# Nanobody contacts on the flagellar protein FliT

Target, FliT from Alteromonadales: MNQLQAEQKIQSLLLYMAESIEKGNWHKIREADRQLMSLINGIKEASWFTSFEPKLVSLKRDYEKKIQLINAQKEDMSKKMQRHQTDSDGILAYKQLTESIGQ

Starting nanobody: QVQLQESGGGLVQSGGSLRLSCAASRNILSFISMGWYRQAPGNQRELVASIYAAGPLDYVDSVKGRFTISRDIAENTVYLQMNSLNPEDTAVYYCKGTIQSGGEYYHYWGKGTQVTVSS

Co-folded model of the target and the binder:
Amino acid sequence: MNQLQAEQKIQSLLLYMAESIEKGNWHKIREADRQLMSLINGIKEASWFTSFEPKLVSLKRDYEKKIQLINAQKEDMSKKMQRHQTDSDGILAYKQLTESIGQ
Amino acid sequence: QVQLQESGGGLVQSGGSLRLSCAASRNILSFISMGWYRQAPGNQRELVASIYAAGPLDYVDSVKGRFTISRDIAENTVYLQMNSLNPEDTAVYYCKGTIQSGGEYYHYWGKGTQVTVSS
Repeated sequence: MNQLQAEQKIQSLLLYMAESIEKGNWHKIREADRQLMSLINGIKEASWFTSFEPKLVSLKRDYEKKIQLINAQKEDMSKKMQRHQTDSDGILAYKQLTESIGQ
Repeated sequence: QVQLQESGGGLVQSGGSLRLSCAASRNILSFISMGWYRQAPGNQRELVASIYAAGPLDYVDSVKGRFTISRDIAENTVYLQMNSLNPEDTAVYYCKGTIQSGGEYYHYWGKGTQVTVSS
């Protein structure tokens, strides 16, 4: 996978996640988060990753906004239903990765 | 100068099948997503099915198991196979493509193709 293909797939997953958040579809949000994490982990080993990293920093804001929205919806659902923790592990892994890239 | 052209619409009896095609003037691999929307008279345009460059497929619940989105890279075309059609599927069907450039999303629409399902 070259850098252009990776960027296009990242943007595709971000679009899919944004639309899934708007619809409140938690299963699709979790799936999109898992696929994004897998993709980013796969490209960290690419020879071009260091030159791509500034673009990932510019996308960090969008990741944080989407995660904050997910957390707010998750908290609201917990208050109403006493939910199981099905989404938190994926969100935590995603946050740890974005902090690592941002430093 | 991105152009999307739908075809394959028409009149079909309830329970029948149609296949819609969307030919793109640009390599379909350059789109981060492509999909089908529909609009019945008096309603808002709604998503029917999407295919994302990263792999996900998305369908509205009312068409799951009946409709299949696919693409043929060699023919530069996206398809919507519509099976078990019912009168509620009657609408103008629009092809949509999305390109990301410079941090912005650009959405392109076809002109639409009429699908009419008679009882």

The site is helical and centres on target Gln8 through Glu19. Binder CDR1 lies along target Gln8, Ser12 and Leu15, CDR2 covers Leu13 and Tyr16 and reaches Glu19, Lys23 and Lys28, and CDR3 rests against Gln11 and Leu15. Both chains are numbered sequentially, with no antibody numbering scheme. All structures and binding outcomes here are predictions, with no affinity measurements behind them.

## Around target Leu15 and Glu19

The first trial puts proline in place of binder Ser33, which only grazes target Leu15. The variant underperforms the starting design in silico and has no reliable placement on the target. Proline restricts the backbone and removes its amide hydrogen, so it may distort CDR1.

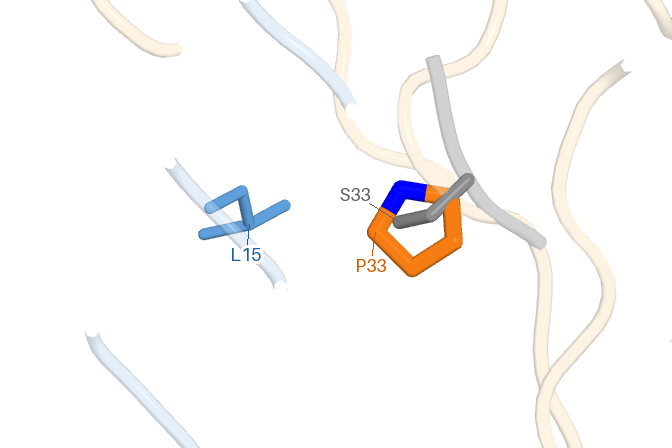
Proline in place of Ser33 near target Leu15, overlaid on the earlier pose, with the old side chain gray, the new one orange and target residues blue. Only one of the repeated predictions is pictured each time, with dashes for its possible hydrogen bonds; a bond that most other predictions lack is treated as absent in the text.

Next comes valine in place of binder Tyr52, which packs against target Leu15 and Tyr16 and hydrogen bonds to Glu19. This edit is predicted to be damaging, and the pose becomes uncertain. Valine probably lacks the reach to replace the ring, and it has no hydroxyl to offer the glutamate.

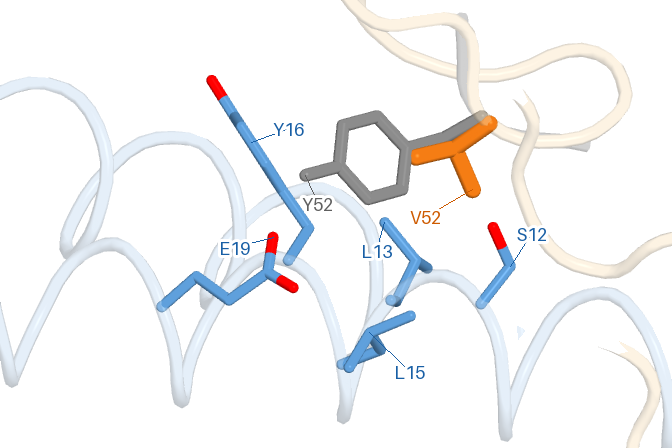
Valine in place of Tyr52, overlaid on the earlier pose beside target Leu15, Tyr16 and Glu19.

## CDR1 and CDR2 along the helical face

Aspartate goes in place of binder Ser30, a residue in marginal contact with target Gln8. The edit is predicted to stabilize the complex, and this design becomes the current lead. Asp30 makes a backbone hydrogen bond to Gln8, while the one from binder Leu29 fades. The side chain may act indirectly, by adjusting how the loop sits.

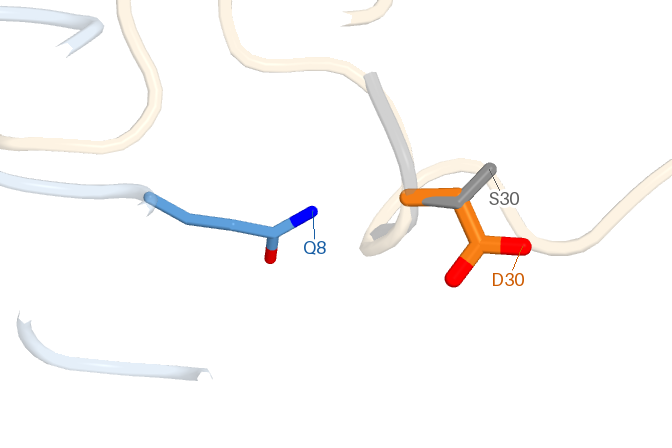
Aspartate in place of Ser30, with target Gln8.

The following trial pairs phenylalanine in place of binder Leu29, now just brushing target Gln8, with isoleucine in place of Pro56, which lies against target Leu13 and Tyr16. The pair outperforms the current lead in silico, and both edits are carried forward. Phe29 makes a backbone hydrogen bond to Gln8, and Ile56 extends the packing to target Gln35. Binder Asp58 loses its salt bridge to target Lys23, but binder Lys64 is no longer close to the like charge of target Lys28. Broader packing and less repulsion could both contribute, and neither edit can be credited alone.

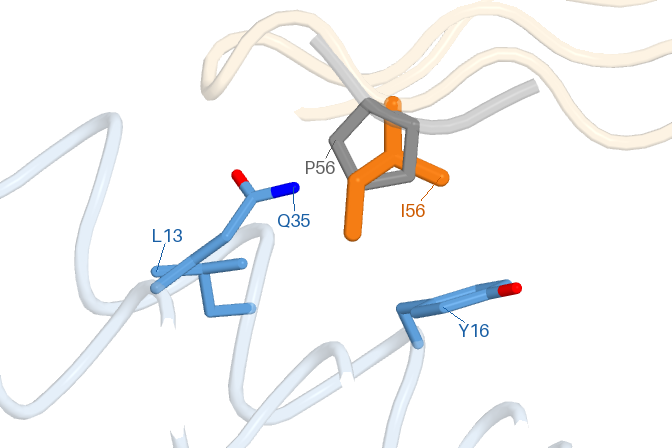
Isoleucine in place of Pro56, with target Leu13, Tyr16 and Gln35.

Another trial puts arginine in place of binder Ser33, threonine in place of both Met34 and Leu57, and leucine in place of Thr98. Ser33 grazes target Leu15, Thr98 packs against it, and the other two have no lasting target contact. The combination is predicted to be advantageous, and all four edits enter the current lead.

Arg33 forms a salt bridge with target Glu19, and binder Phe29 gains packing against target Lys9. The new threonines stay off the target, and Leu98 hardly reaches Leu15. Binder Ile32 and Gln100 stop packing against target Gln11, as does Tyr105 against Leu15. The new charge pair plausibly outweighs these losses, although it is not tested separately.

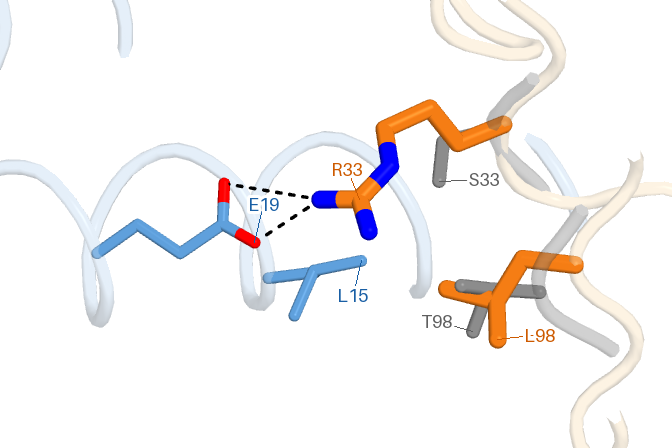
Arginine in place of Ser33 and leucine in place of Thr98, with target Leu15 and Glu19.

One variant combines serine in place of binder Ile32, glutamine in place of Ala53, glutamate in place of Ala54 and alanine in place of Asp58. Ile32 packs against target Ser12 and Leu15, and Ala53 against Gln8. Ala54 touches target Lys9 and Leu13 and bonds to Ser12 through its backbone, while Asp58 lies against Tyr16 and pairs with Lys28. These edits are predicted to destabilize the complex severely, leaving no dependable pose. Crowding at the two alanines, reduced packing and the missing charge pair are all possible causes.

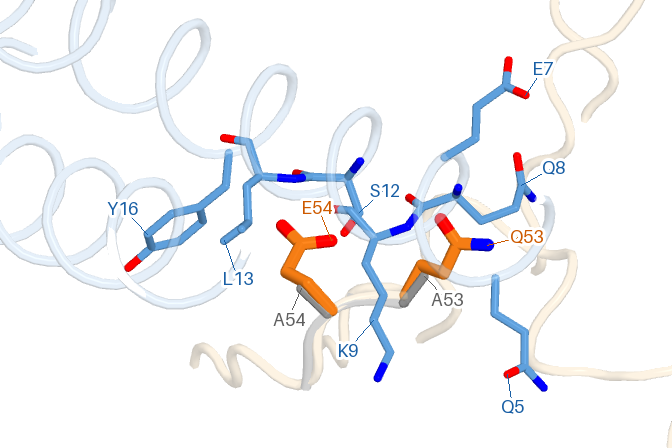
Glutamate in place of Ala54 and glutamine in place of Ala53, overlaid on the earlier pose near target Gln8, Lys9, Ser12 and Leu13.

## CDR3 and the surroundings of target Gln11 and Ser12

In CDR3, serine goes in place of binder Gln100, which skims target Gln11, and arginine in place of Gly102, which has no steady contact. The edits are predicted to be tolerated without a clear gain, so the current lead stays. Ser100 hydrogen bonds to Gln11, and Arg102 finds no partner. A bond at this edge may do little more than replace one to water.

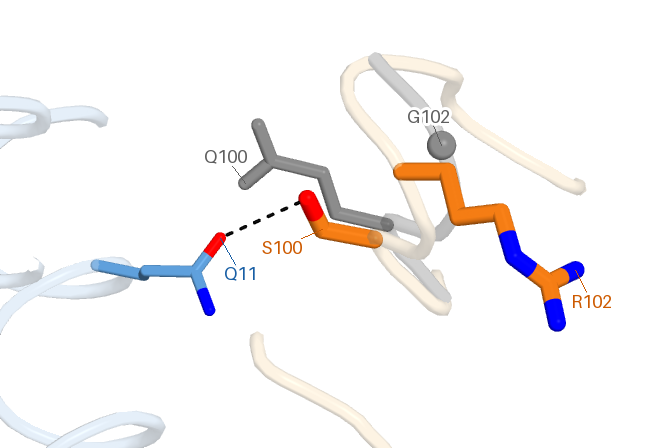
Serine in place of Gln100 and arginine in place of Gly102, with target Gln11.

The next trial has aspartate in place of binder Ala54, which sits against target Lys9, Ser12 and Leu13, and tyrosine in place of Gln100, at the fringe of target Gln11. It underperforms by a wide margin in silico, and its placement is unreliable. A carboxylate may be costly to bury beside Leu13 even with a lysine nearby, though the tyrosine could also be responsible.

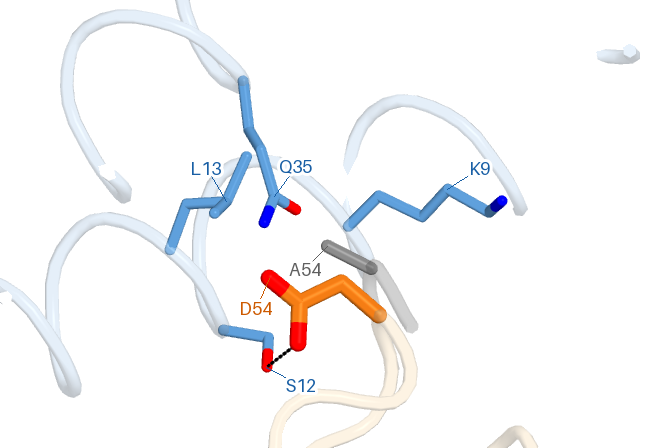
Aspartate in place of Ala54, with target Lys9, Ser12, Leu13 and Gln35.

## The middle of the site and its flanking contacts

This trial puts serine in place of binder Asp30, histidine in place of Phe31, phenylalanine in place of Tyr52 and tyrosine in place of Leu98. Asp30 bonds to target Gln8 through its backbone, while Phe31 and Leu98 lightly touch Gln8 and Leu15, respectively. Tyr52 now covers target Ser12, Leu15 and Tyr16 and still bonds to Glu19. The set is predicted to be very damaging, and no credible pose emerges. It reverses the earlier gain at position 30 and removes the Tyr52 hydroxyl, either of which could matter.

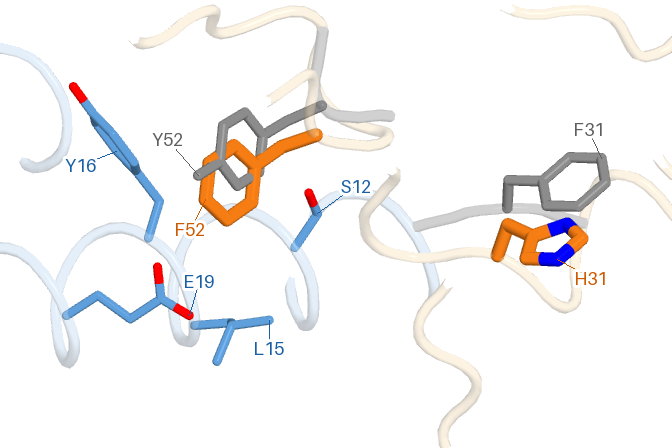
Phenylalanine in place of Tyr52 and histidine in place of Phe31, with target Ser12, Leu15, Tyr16 and Glu19.

A single edit follows, glutamate in place of binder Tyr52, the ring spanning target Ser12, Leu15, Tyr16 and Glu19. The predicted destabilization is large, and the binder has no well-defined position. Glutamate gives up the aromatic surface and would bring a negative charge toward Glu19, a likely source of repulsion.

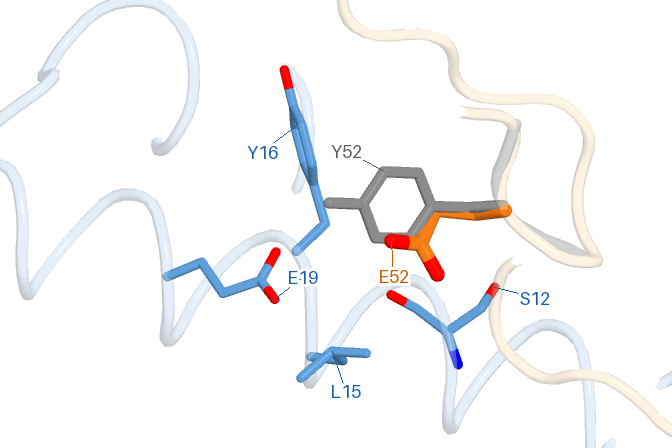
Glutamate in place of Tyr52, overlaid on the earlier pose among target Ser12, Leu15, Tyr16 and Glu19.

Asparagine in place of the same Tyr52 is then combined with tryptophan in place of binder Phe29, which contacts target Gln8 and Lys9. In silico, this variant greatly underperforms the current lead and yields no trustworthy pose. Asparagine can hydrogen bond but is probably too short to do the tyrosine's job. The tryptophan's share is unknown.

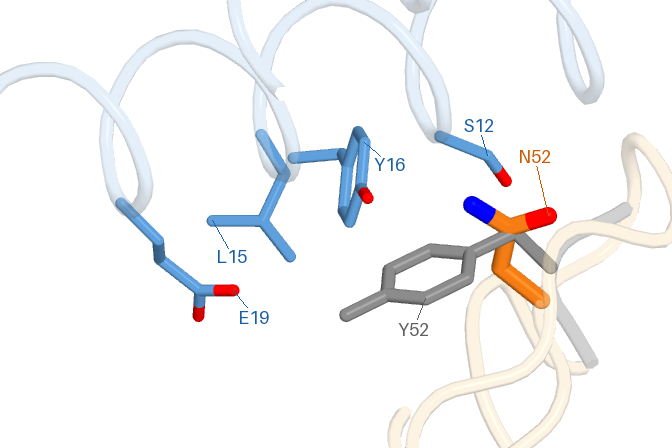
Asparagine in place of Tyr52, with target Ser12, Leu15, Tyr16 and Glu19.

A further trial puts valine in place of binder Ile32, glutamate in place of Arg33, glycine in place of Ala54 and phenylalanine in place of Tyr105. Ile32 and Ala54 pack on either side of target Ser12, Arg33 pairs with Glu19, and Tyr105 hydrogen bonds to target Lys66. Together the edits are predicted to be highly damaging, with the pose left unresolved. Reversing the charge opposite Glu19 is a natural suspect, but the other edits also trim packing surface and remove a hydroxyl.

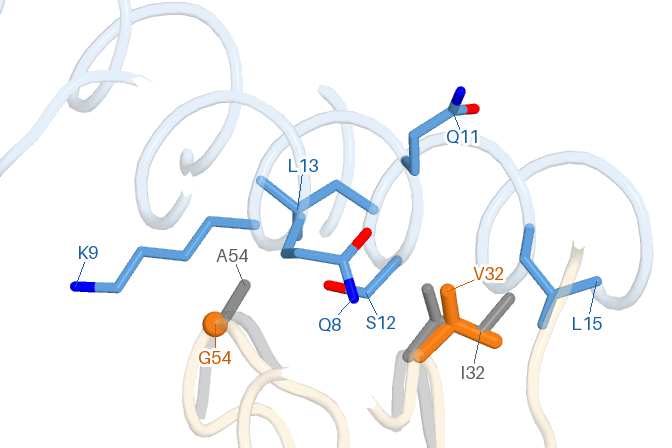
Glycine in place of Ala54 and valine in place of Ile32, overlaid on the earlier pose near target Lys9, Ser12, Leu13 and Leu15.

The next variant carries threonine in place of binder Ile32, lysine in place of Arg33, isoleucine in place of Leu98 and leucine in place of Gln100. Ile32 packs against target Ser12 and Leu15, Arg33 pairs with Glu19, and Leu98 and Gln100 just brush Leu15 and Gln11, respectively. The variant performs on a par with the current lead in silico and is not adopted.

Thr32 keeps the packing, and Lys33 keeps the salt bridge. Ile98 loses touch with the target, while Leu100 packs against Gln11 and binder Tyr105 returns to Leu15. A branched side chain at 32 and a positive charge at 33 appear sufficient in this combination.

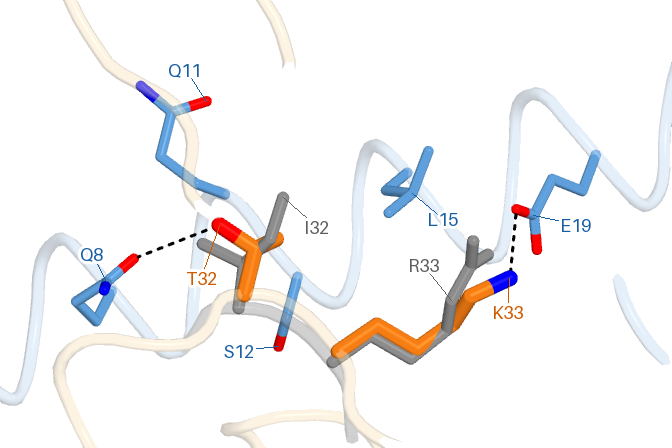
Threonine in place of Ile32 and lysine in place of Arg33, with target Ser12, Leu15 and Glu19.

## Around target Tyr16 and Lys28

Here tyrosine goes in place of binder Phe29, threonine in place of Ile56, glycine in place of Asp58 and methionine in place of Leu98. Phe29 contacts target Gln8 and Lys9, and Ile56 packs against Leu13, Tyr16 and Gln35. Asp58 touches Tyr16 and pairs with Lys28, while Leu98 grazes Leu15. The edits are predicted to destabilize the complex strongly, and no convincing pose remains. Less nonpolar surface at 56 and no charge at 58 could explain this, but the effects cannot be separated.

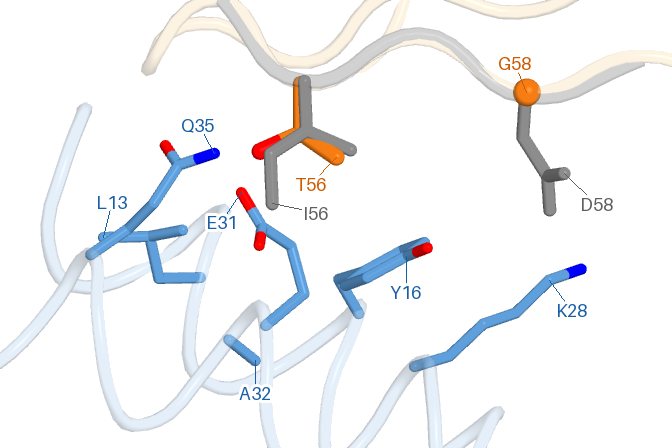
Threonine in place of Ile56 and glycine in place of Asp58, overlaid on the earlier pose near target Leu13, Tyr16, Lys28 and Gln35.

Another pairing is glycine in place of binder Asp30, whose backbone bonds to target Gln8, and histidine in place of Asp58, the neighbour of target Tyr16 and Lys28. The result substantially underperforms in silico. His58 makes a hydrogen bond to Lys28 instead of a salt bridge and no longer packs against Tyr16. Both Gly30 and binder Phe29 lose their backbone bonds to Gln8. A looser CDR1 and a weaker attraction to Lys28 may undermine both ends of the interface.

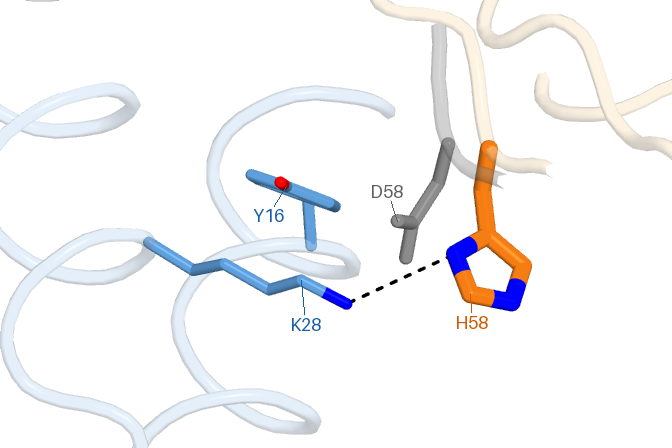
Histidine in place of Asp58, with target Tyr16 and Lys28.

## CDR2 opposite target Ser12 and Leu13

Isoleucine in place of binder Tyr52 is tried with tryptophan in place of Ala54. Tyr52 spans target Ser12, Leu15, Tyr16 and Glu19, and Ala54 sits against Lys9, Ser12 and Leu13. The pair is predicted to be damaging. The binder adopts a different pose, with Ile52 making no steady contact and Trp54 packing against target Ile10, Leu14, Leu36, Ile40, Leu56 and Lys60. The large ring probably cannot fit where the alanine sat and settles on another, mostly hydrophobic patch.

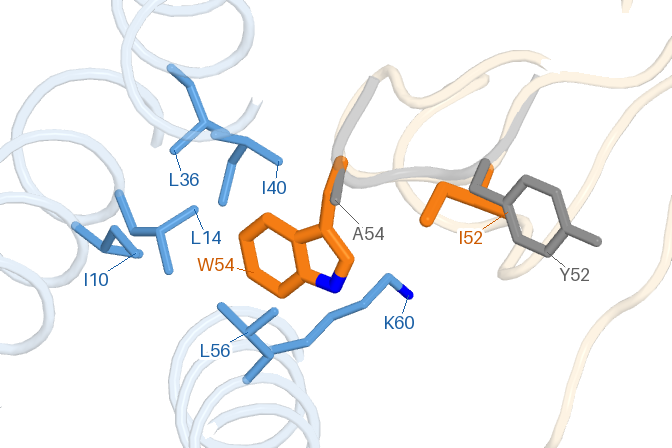
Tryptophan in place of Ala54 and isoleucine in place of Tyr52, with the old binder overlaid and target Ile10, Leu14, Leu36, Ile40, Leu56 and Lys60 drawn.

Tryptophan in place of binder Ala54, the small residue against target Lys9, Ser12 and Leu13, is also tried alone. It underperforms the current lead heavily in silico. The pose again shifts, with Trp54 on the same alternative patch, so this edit is enough to displace the binder. The contacts do not explain why the version with Ile52 suffers less.

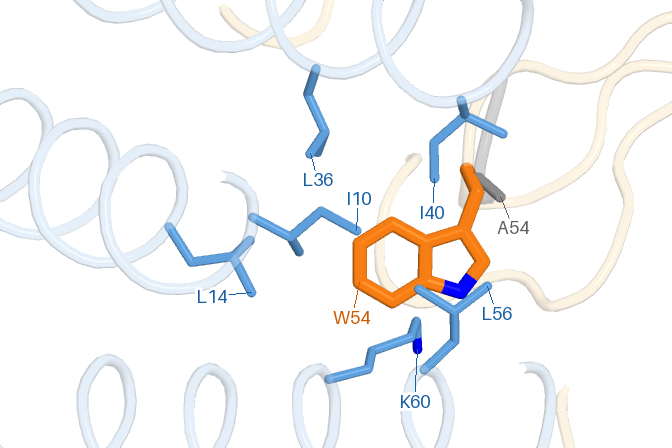
Tryptophan in place of Ala54, with the old binder overlaid and target Ile10, Leu14, Leu36, Ile40, Leu56 and Lys60 drawn.

## The whole interface

The best design overall carries Phe29, Asp30, Arg33, Thr34, Ile56, Thr57 and Leu98. It far outperforms the starting nanobody in silico, although confidence in its predicted interface is only moderate.

Final nanobody: QVQLQESGGGLVQSGGSLRLSCAASRNIFDFIRTGWYRQAPGNQRELVASIYAAGITDYVDSVKGRFTISRDIAENTVYLQMNSLNPEDTAVYYCKGLIQSGGEYYHYWGKGTQVTVSS

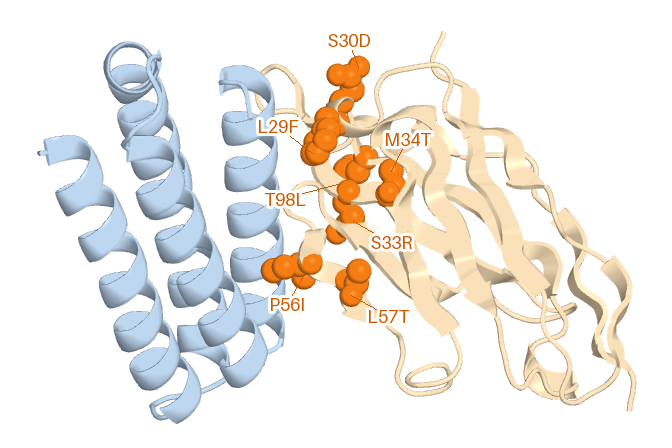
The final complex, with the target pale blue, the binder pale orange and side chains that differ from the start as orange spheres.

The predictions favor a binder that packs closely over target Ser12, Leu13, Leu15 and Tyr16, with complementary charges alongside. At binder position 52 they favor tyrosine, which supplies both a ring and a hydrogen bond to target Glu19. Position 54 appears to need a small side chain, with alanine the best seen. Ile32, or threonine in one combination, covers target Leu15, and the hydrophobic Ile56 reaches Leu13, Tyr16 and Gln35.

The favored designs also set arginine or lysine at binder position 33 against target Glu19, and Asp58 against target Lys28. Binder Phe29 and Asp30 hold target Gln8 through backbone bonds. CDR3 seems more permissive near target Gln11, where added contacts bring no clear gain.

The predictions argue against replacing Tyr52, putting proline at 33 or adding bulk at 54. Acidic residues at 33 or 54 and loss of the charge at 58 also look unfavorable, though that evidence comes only from combined edits.